Researcher: A tryptophan lies among tyrosines, lysines and an acidic loop at this site on bacterial peptide methionine sulfoxide reductase MsrA. The binder is an antibody Fv.

The target sequence is: MIKTIYLAGGCFWGVQHYFDQFDGILKTIVGYANGKTQNPEYKDVKAGLTGHAETLEIQYDDKTISLSKILDLYFDIIDPVSVNQQGEDIGISYRTGIYYVEKTDLETIQSKYNEIQKKYDSPLAVEVEPMKNFFNAEEYHQKYLDKNPGAYCHIPASKFKKGL

The starting design is: VH: EVQLVQSGAEVKKPGSSVKVSCKASGGTLNDFAFSWVRQAPGQGLEWMGGIMSIFKMTNYAQKFQGRVTITADESTSTAYMELSSLRSEDTAVYYCARGLDVYYYGVFSWGQGTLVTVSS VL: NFMLTQPHSVSESPGKTVTISCTRSSGDIKYGLIYWYQQRPGSAPTTVIYRNNERPSGVPDRFSGSIDSSSNSASLTISGLKTEDEADYYCQSYDGANDIGVFGGGTKLTVL

Folding the sequences together gives this model.
């Protein structure tokens, strides 16, 4: 089955580039999720004026890659106790979150959340919410690191398959 | 190779404004974040502000907020810094500075500098 | 709203190794993307290290950058010192809370 999950993990350039490498990830779109306004633009999202998070929409084949595996990969690249910050990307638009479409996914999400929480003394800052709204980011942002292979990526090179 | 060529030295009176230009060759302004950095005589480097043209964003150090305006003209590949209400303490060499990315203001390439002298 | 603190001056003999520190007053330095600039007297600065530890083309491999999270500091290390390395050196980091660049106060390197 083709399923959809939305992951906010800081700067979406790196998150998209990271997930695009895995088999079973069929399509990804970067955008702005779970905010208060319509048709937000990057400048206003970055300024915290719209309430949106930078978010990756993931369509995946659940026969090739499970949601549980996708969440393992997600938690491998975020600081899950960091509030409104990933690296030097600071602000509400860089908050972490798992936004689900199907309520039946919540059991898997909560089980993984509880597993990760055991590794930390502080409460996780990763919000778990239904997807309320999602707006595609500007075309400039789509596949940015594919289009700009020399550009900075905040995700360590060790997280990417060599020679791929 | 991108080269940054700045406008020539200027002598200004207190209370006036100065506008320094920085022409980038071999690339577009949208591909890089640009900064303006100044250095008063015998002093260190001081970051004034920057522009991320692709995002239509400008940022200014608090010290200069309200007196500095940074702009870019994509058609001529030229960035500008205008500093108003000049004081003698604004006497400095002003550098334009280009990053490697559209973001983060780290400097990879430096202009030759523009001396601005503010004297009565 | 952090500061980068550098020693005012350092000196060392030709052929030796020198380390110039850059200490961040608050927040974690490893996220700030440290750059190092060399400025010889009367000249514009040049970039010798970018993104913590990378060298531009043409910068000798005797220049290296590193981060020490335990002391919340970055270091520029110059091995095999040459008289031509005598210059002022500045570190810079990005302040993501305010989206601005922050410079250290600079270090004068004397090669004796």
């Amino acid at each position: 089955m083709i399923k959809t999950i939305y992951l906010a993990g800081g700067c979406f350039w790196g998150v998209q580039h990271y997930f695009d490498q895995f088999d079973g990830i069929l399509k990804t779109i970067v955008g702005y999720a779970n905010g208060k306004t319509q048709n937000p633009e990057y400048k206003d999202v970055k300024a915290g004026l719209t309430g949106h998070a930078e978010t990756l929409e993931i369509q995946y084949d659940d026969k090739t890659i499970s949601l549980s595996k996708i969440l393992d990969l997600y938690f491998d690249i975020i600081d899950p106790v960091s509030v409104n910050q990933q690296g030097e990307d600071i602000g509400i638009s860089y908050r972490t979150g798992i936004y689900y479409v199907e309520k039946t996914d919540l059991e898997t999400i909560q089980s993984k959340y509880n597993e990760i929480q055991k590794k930390y003394d502080s409460p996780l800052a990763v919000e778990v919410e239904p997807m309320k709204n999602f707006f595609n980011a500007e075309e400039y942002h789509q596949k940015y690191l594919d289009k700009n292979p020399g550009a900075y990526c905040h995700i360590p090179a060790s997280k990417f398959k060599k020679g791929l | 190779e991108v080269q940054l060529v700045q406008s020539g030295a200027e002598v200004k009176k207190p209370g006036s404004s100065v506008k320094v230009s920085c022409k980038a060759s071999g690339g577009t302004l949208n591909d890089f974040a640009f900064s303006w950095v100044r250095q008063a005589p015998g002093q260190g480097l001081e970051w004034m502000g920057g522009i991320m043209s692709i995002f239509k964003m400008t940022n200014y150090a608090q010290k200069f907020q309200g007196r500095v305006t940074i702009t870019a003209d994509e058609s001529t590949s030229t960035a500008y810094m205008e500093l108003s209400s000049l004081r003698s303490e604004d006497t400095a060499v002003y550098y334009c500075a280009r990053g490697l990315d559209v973001y983060y203001y780290g400097v990879f390439s430096w202009g030759q500098g523009t001396l601005v002298t503010v004297s009565s | 709203n952090f500061m980068l603190t550098q020693p005012h001056s350092v000196s060392e003999s030709p052929g030796k190794t020198v380390t110039i520190s850059c200490t961040r007053s608050s927040g974690d330095i490893k996220y700030g993307l440290i750059y190092w600039y060399q400025q010889r007297p009367g000249s514009a600065p040049t970039t010798v290290i970018y993104r913590n530890n990378e060298r531009p083309s043409g910068v000798p491999d005797r220049f290296s950058g590193s981060i020490d999270s335990s002391s919340n500091s970055a270091s520029l290390t110059i091995s095999g010192l040459k008289t031509e390395d005598e210059a002022d050196y500045y570190c810079q980091s990005y302040d993501g809370a305010n989206d601005i660049g922050v410079f250290g106060g600079g270090t004068k390197l004397t090669v004796l």

Modeller: Structures and binding effects alike are computed here, not measured. Numbering runs sequentially along each chain rather than following an antibody scheme, and binder residues are marked heavy or light.

Researcher: Does Y to W at heavy position 104 cost us anything in binding?

Modeller: Yes, a great deal of predicted binding is lost. Heavy Y104, in CDR-H3, hydrogen-bonds to target D89 and rests against target Y152. With tryptophan, the antibody has no reliable placement. The larger ring and missing hydroxyl may both be responsible. The starting design remains the running best.

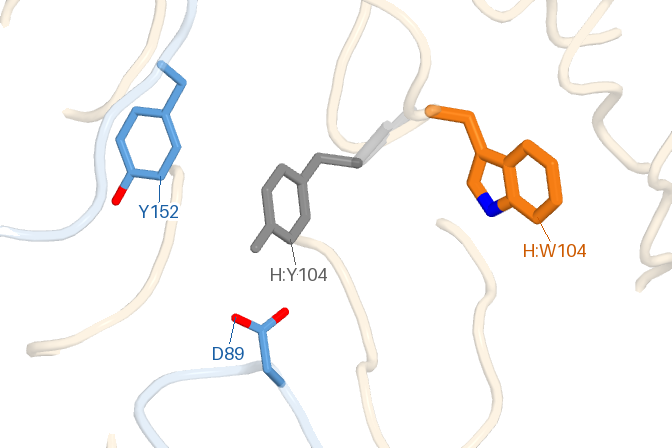
Y to W at heavy position 104 is overlaid on the earlier pose, with the old side chain gray, the new one orange, and target D89 and Y152 blue. Throughout, dashed lines are the polar contacts of just the one model drawn; a bond that most other predictions lack is treated as absent in the text.

Researcher: Does M to E at heavy position 57 disrupt association with the target?

Modeller: Yes, predicted association is severely disrupted. Heavy M57, in CDR-H2, lies against target Y42 and K43. Glutamate might seem a natural partner for that lysine, but no trustworthy bound arrangement emerges. Perhaps the position needs a nonpolar surface against the ring and the lysine's carbon chain. Methionine stays.

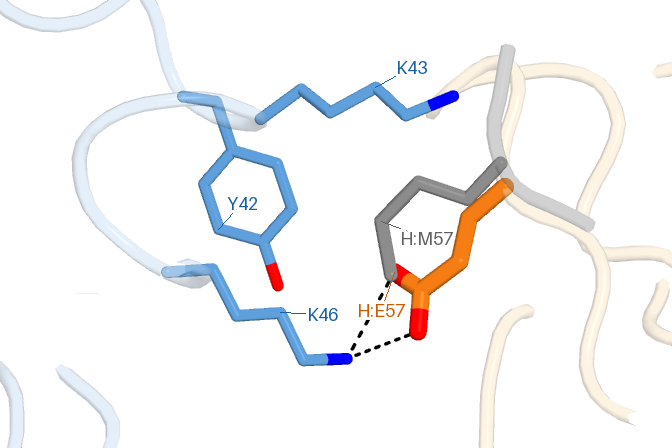
M to E at heavy position 57 is shown with target Y42, K43 and K46.

Researcher: Classify Y to R at heavy position 104 as affinity-enhancing, affinity-reducing or neutral.

Modeller: Affinity-reducing, by prediction. Arginine forms salt bridges with target E88 and D89 but gives up the tyrosine's contact with target Y152. Nearby, heavy Y103 loses its hydrogen bond to target K46. The new charge pairs apparently do not repay those losses, so tyrosine stays.

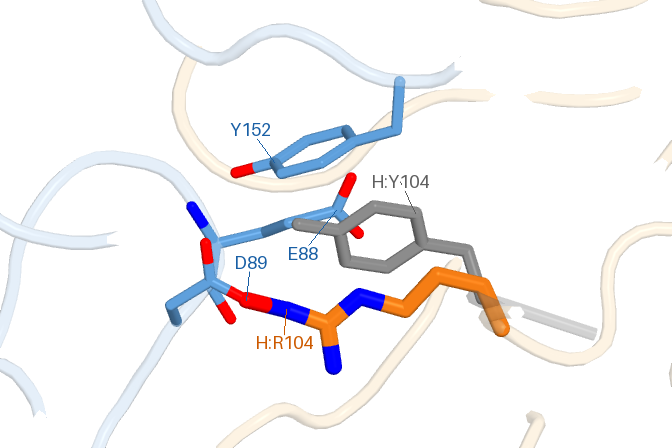
Y to R at heavy position 104 is shown with target E88, D89 and Y152.

Researcher: Does G to V at light position 96 cost us any binding?

Modeller: Yes, modelled binding falls. Light G96, in CDR-L3, hydrogen-bonds through its backbone to target E88. Valine presses against that residue instead, and the antibody shifts. Some new contacts form, but heavy F55 and V102 both leave target W13, and heavy D101 loses its bond to the backbone of target Y152. There seems to be little room for a side chain here, and glycine is kept.

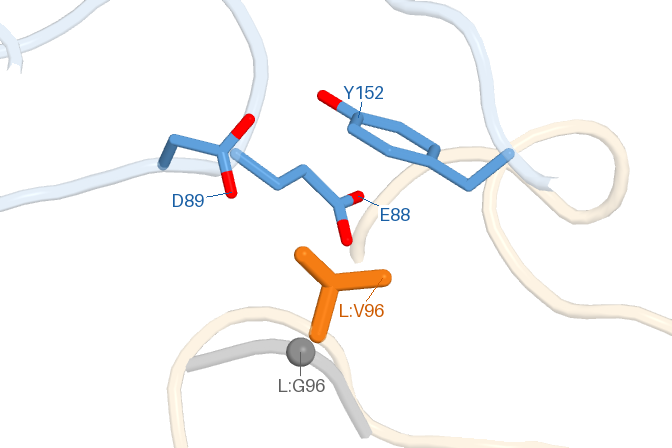
G to V at light position 96 is shown with target E88, D89 and Y152, the old binder overlaid on the new pose.

Researcher: Does K to G at heavy position 56 disrupt association?

Modeller: No, association is predicted to improve. Heavy K56, in CDR-H2, only grazes target K43, and glycine makes no consistent contact in this design, so the contacts do not explain the gain. Removing a positive charge near a lysine could help, as could a more flexible backbone. This design becomes the running best.

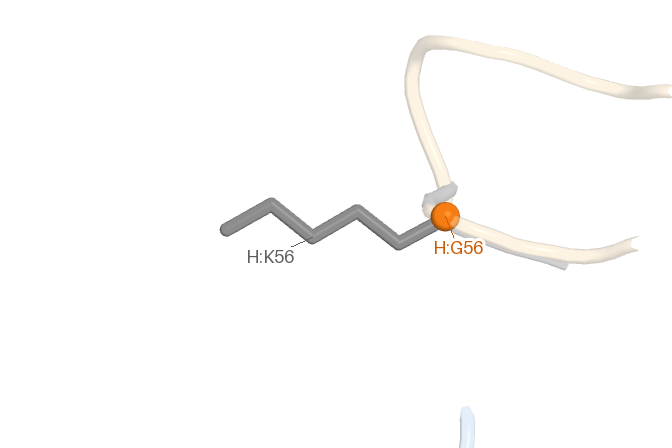
K to G at heavy position 56 is shown with no target residue near enough to draw.

Researcher: How would you classify Y to K at heavy position 103?

Modeller: Affinity-enhancing, as computed. Heavy Y103, in CDR-H3, touches and hydrogen-bonds to target K46. Lysine lies against target W13 instead, while heavy Y104 gains packing against target D89 and light Y31 loses touch with target E88. An indole ring can favor both the carbon chain and the positive charge of lysine, which may account for the gain. The mutation joins heavy G56 in the running best.

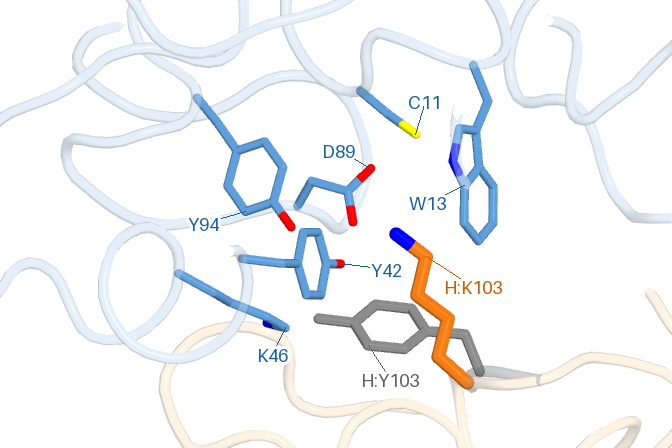
Y to K at heavy position 103 is shown with target residues including W13, Y42, K46 and D89.

Researcher: Does I to M at heavy position 54 cost us anything?

Modeller: No cost; predicted binding holds about level. Both side chains reach from CDR-H2 to target Y140, suggesting that this contact accepts either nonpolar shape. With no clear gain, the running best keeps isoleucine.

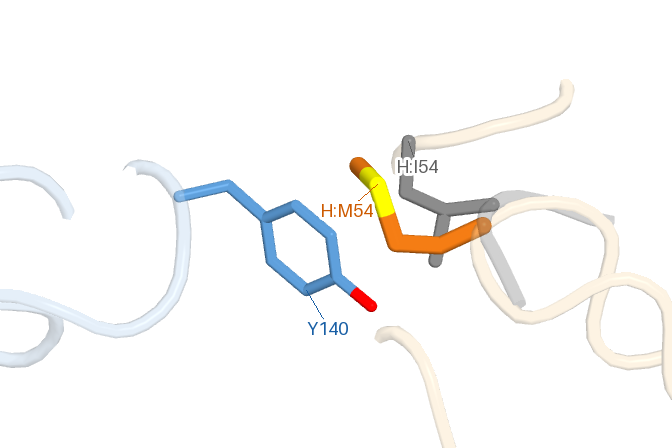
I to M at heavy position 54 is shown with target Y140.

Researcher: Does Y to V at light position 31 disrupt association?

Modeller: Yes, modelled association is disrupted. Light Y31, in CDR-L1, sits against target G87, whereas valine finds no lasting contact, probably because it is too short. Heavy M57 and V102 pick up some packing, but the hydrogen bonds from heavy G56 to target K43 and from heavy D101 to target Y152, both present in the running best, disappear. Tyrosine stays.

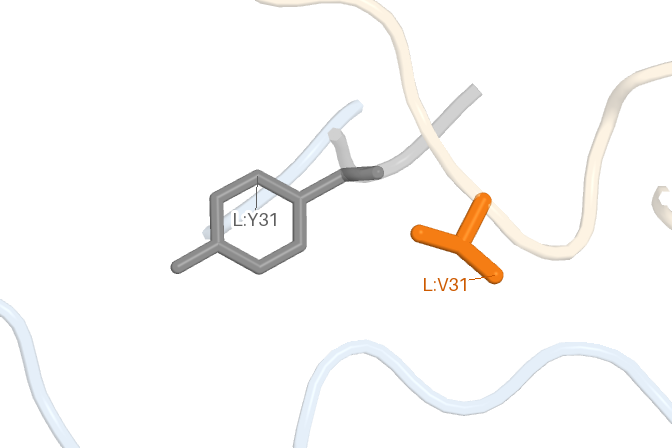
Y to V at light position 31 is shown with the old binder overlaid on the new pose and no target residue near enough to draw.

Researcher: Classify G to L at light position 96 for its effect on affinity.

Modeller: Strongly affinity-reducing, by prediction. In the running best, light G96 only brushes target E88 and I90, yet with leucine the antibody cannot be placed with confidence. Together with the valine result, this suggests that glycine matters for its small size or the backbone shape it allows. It is retained.

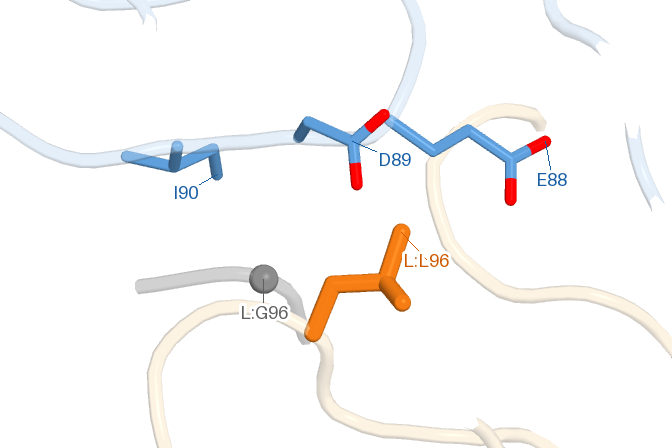
G to L at light position 96 is shown with target E88, D89 and I90.

Researcher: Does M to I at heavy position 57 cost us any binding?

Modeller: No, it gains predicted binding. In the running best, methionine touches target K43 and K46, while isoleucine touches only target K43, so the contacts alone give no reason for the gain. A branched, less flexible side chain may give up less freedom as it settles against the lysine. The mutation is carried into the running best.

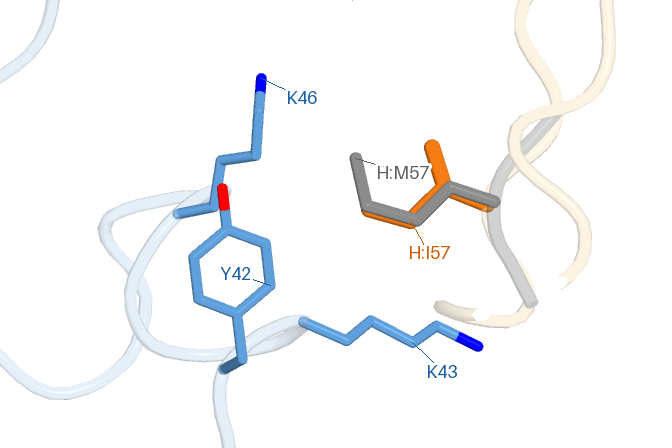
M to I at heavy position 57 is shown with target Y42, K43 and K46.

Researcher: Does L to D at light position 33 disrupt association?

Modeller: Yes, association is expected to weaken. Light L33, in CDR-L1, nestles against target E88 and Y152. Aspartate adds a backbone hydrogen bond to target E88, but it brings a negative charge beside that glutamate and loses the tyrosine contact. Heavy F55 also parts from target W13. Repulsion and lost packing likely outweigh the new bond, and leucine stays.

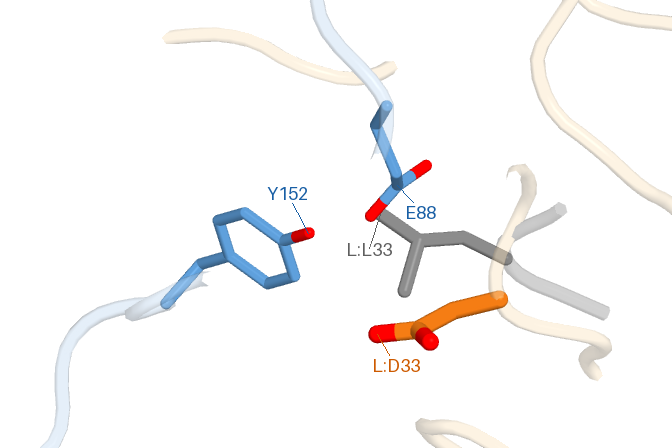
L to D at light position 33 is shown with target E88 and Y152.

Researcher: Is Y to F at heavy position 104 affinity-enhancing, affinity-reducing or neutral?

Modeller: Affinity-reducing, and by a wide predicted margin. Phenylalanine still meets target Y152 and also touches target E88, but the hydrogen bond and packing with target D89 are gone. Heavy K103 also loses a hydrogen bond to target Y42 that it makes in the running best. Since the mutation removes only the hydroxyl, that group's bond to the aspartate looks central. Tyrosine is kept.

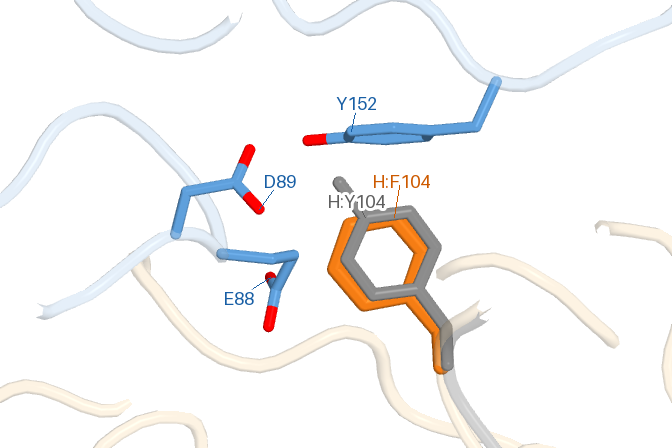
Y to F at heavy position 104 is shown with target E88, D89 and Y152.

Researcher: Does D to F at heavy position 101 cost us anything?

Modeller: Yes, computed binding drops sharply. Heavy D101, in CDR-H3, hydrogen-bonds to the backbone of target Y152, and phenylalanine trades that for contact with target A151. Despite some gains elsewhere, heavy F55 leaves target W13, and heavy K103 loses the salt bridge to target D89 that it has in the running best. The aspartate may hold the loop in position for its neighbors, and it stays.

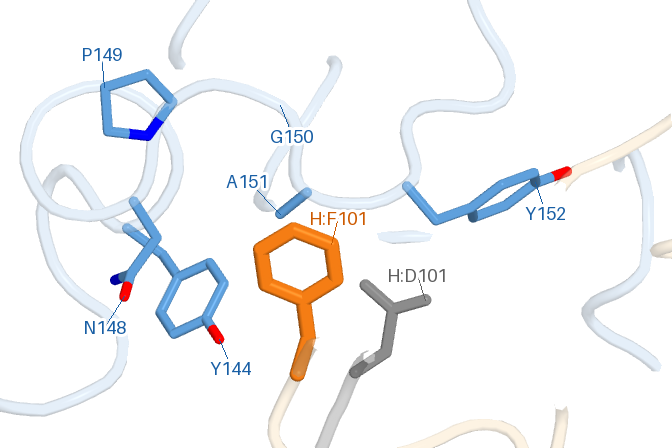
D to F at heavy position 101 is shown with target residues including Y144, G150, A151 and Y152.

Researcher: Does I to V at heavy position 57 disrupt association?

Modeller: Yes, predicted association is weaker. Both residues lie against target K43, so a change of partner is not the explanation. Valine is one carbon smaller and may cover the lysine less fully. Isoleucine stays.

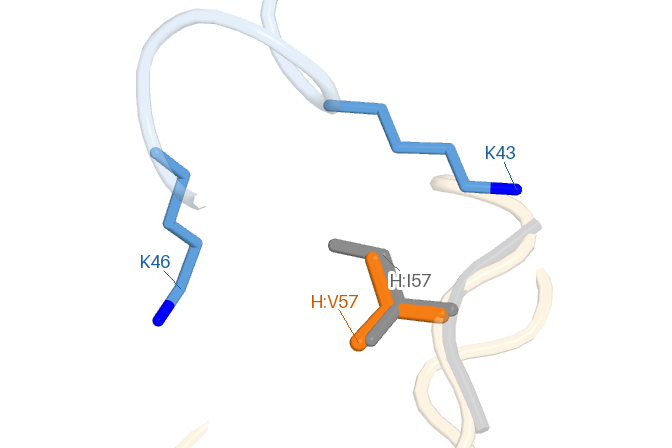
I to V at heavy position 57 is shown with target K43 and K46.

Researcher: Which design ranks highest overall?

Modeller: The one combining K to G at position 56, M to I at position 57 and Y to K at position 103, all in the heavy chain. Its predicted binding is far better than that of the start, and its interface is modelled with confidence.

Its sequence is: VH: EVQLVQSGAEVKKPGSSVKVSCKASGGTLNDFAFSWVRQAPGQGLEWMGGIMSIFGITNYAQKFQGRVTITADESTSTAYMELSSLRSEDTAVYYCARGLDVKYYGVFSWGQGTLVTVSS VL: NFMLTQPHSVSESPGKTVTISCTRSSGDIKYGLIYWYQQRPGSAPTTVIYRNNERPSGVPDRFSGSIDSSSNSASLTISGLKTEDEADYYCQSYDGANDIGVFGGGTKLTVL

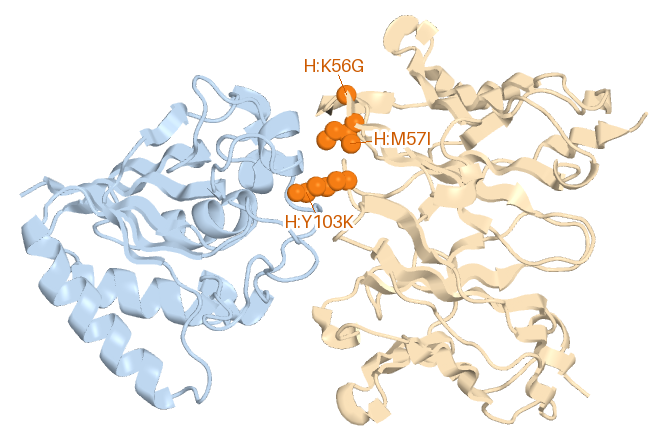
The whole final complex is shown with the target pale blue, the binder pale orange, and side chains that differ from the start as orange spheres.

Researcher: What does this target want from a binder?

Modeller: The predictions favor a CDR-H3 that combines packing with well-placed polar groups. Heavy position 104 wants tyrosine, with its ring against target Y152 and its hydroxyl at target D89. Heavy D101 holds the backbone of target Y152, and heavy K103 lies on target W13 while reaching target Y42 and D89.

In CDR-H2, they favor glycine at heavy position 56, isoleucine at 57, and either isoleucine or methionine at 54. In the light chain, they favor tyrosine at position 31, leucine at 33 and glycine at 96. Heavy F55 against target W13, Y42, Y140 and H141, and light D99 paired with target K46, also contribute to the modelled interface, though no mutation tests them.

The predictions argue against tryptophan, arginine or phenylalanine at heavy position 104, phenylalanine at heavy 101, bulk at light 96, and shortening to valine at light 31 or heavy 57. They also disfavor acids at light 33 and heavy 57, even though the latter lies beside a target lysine.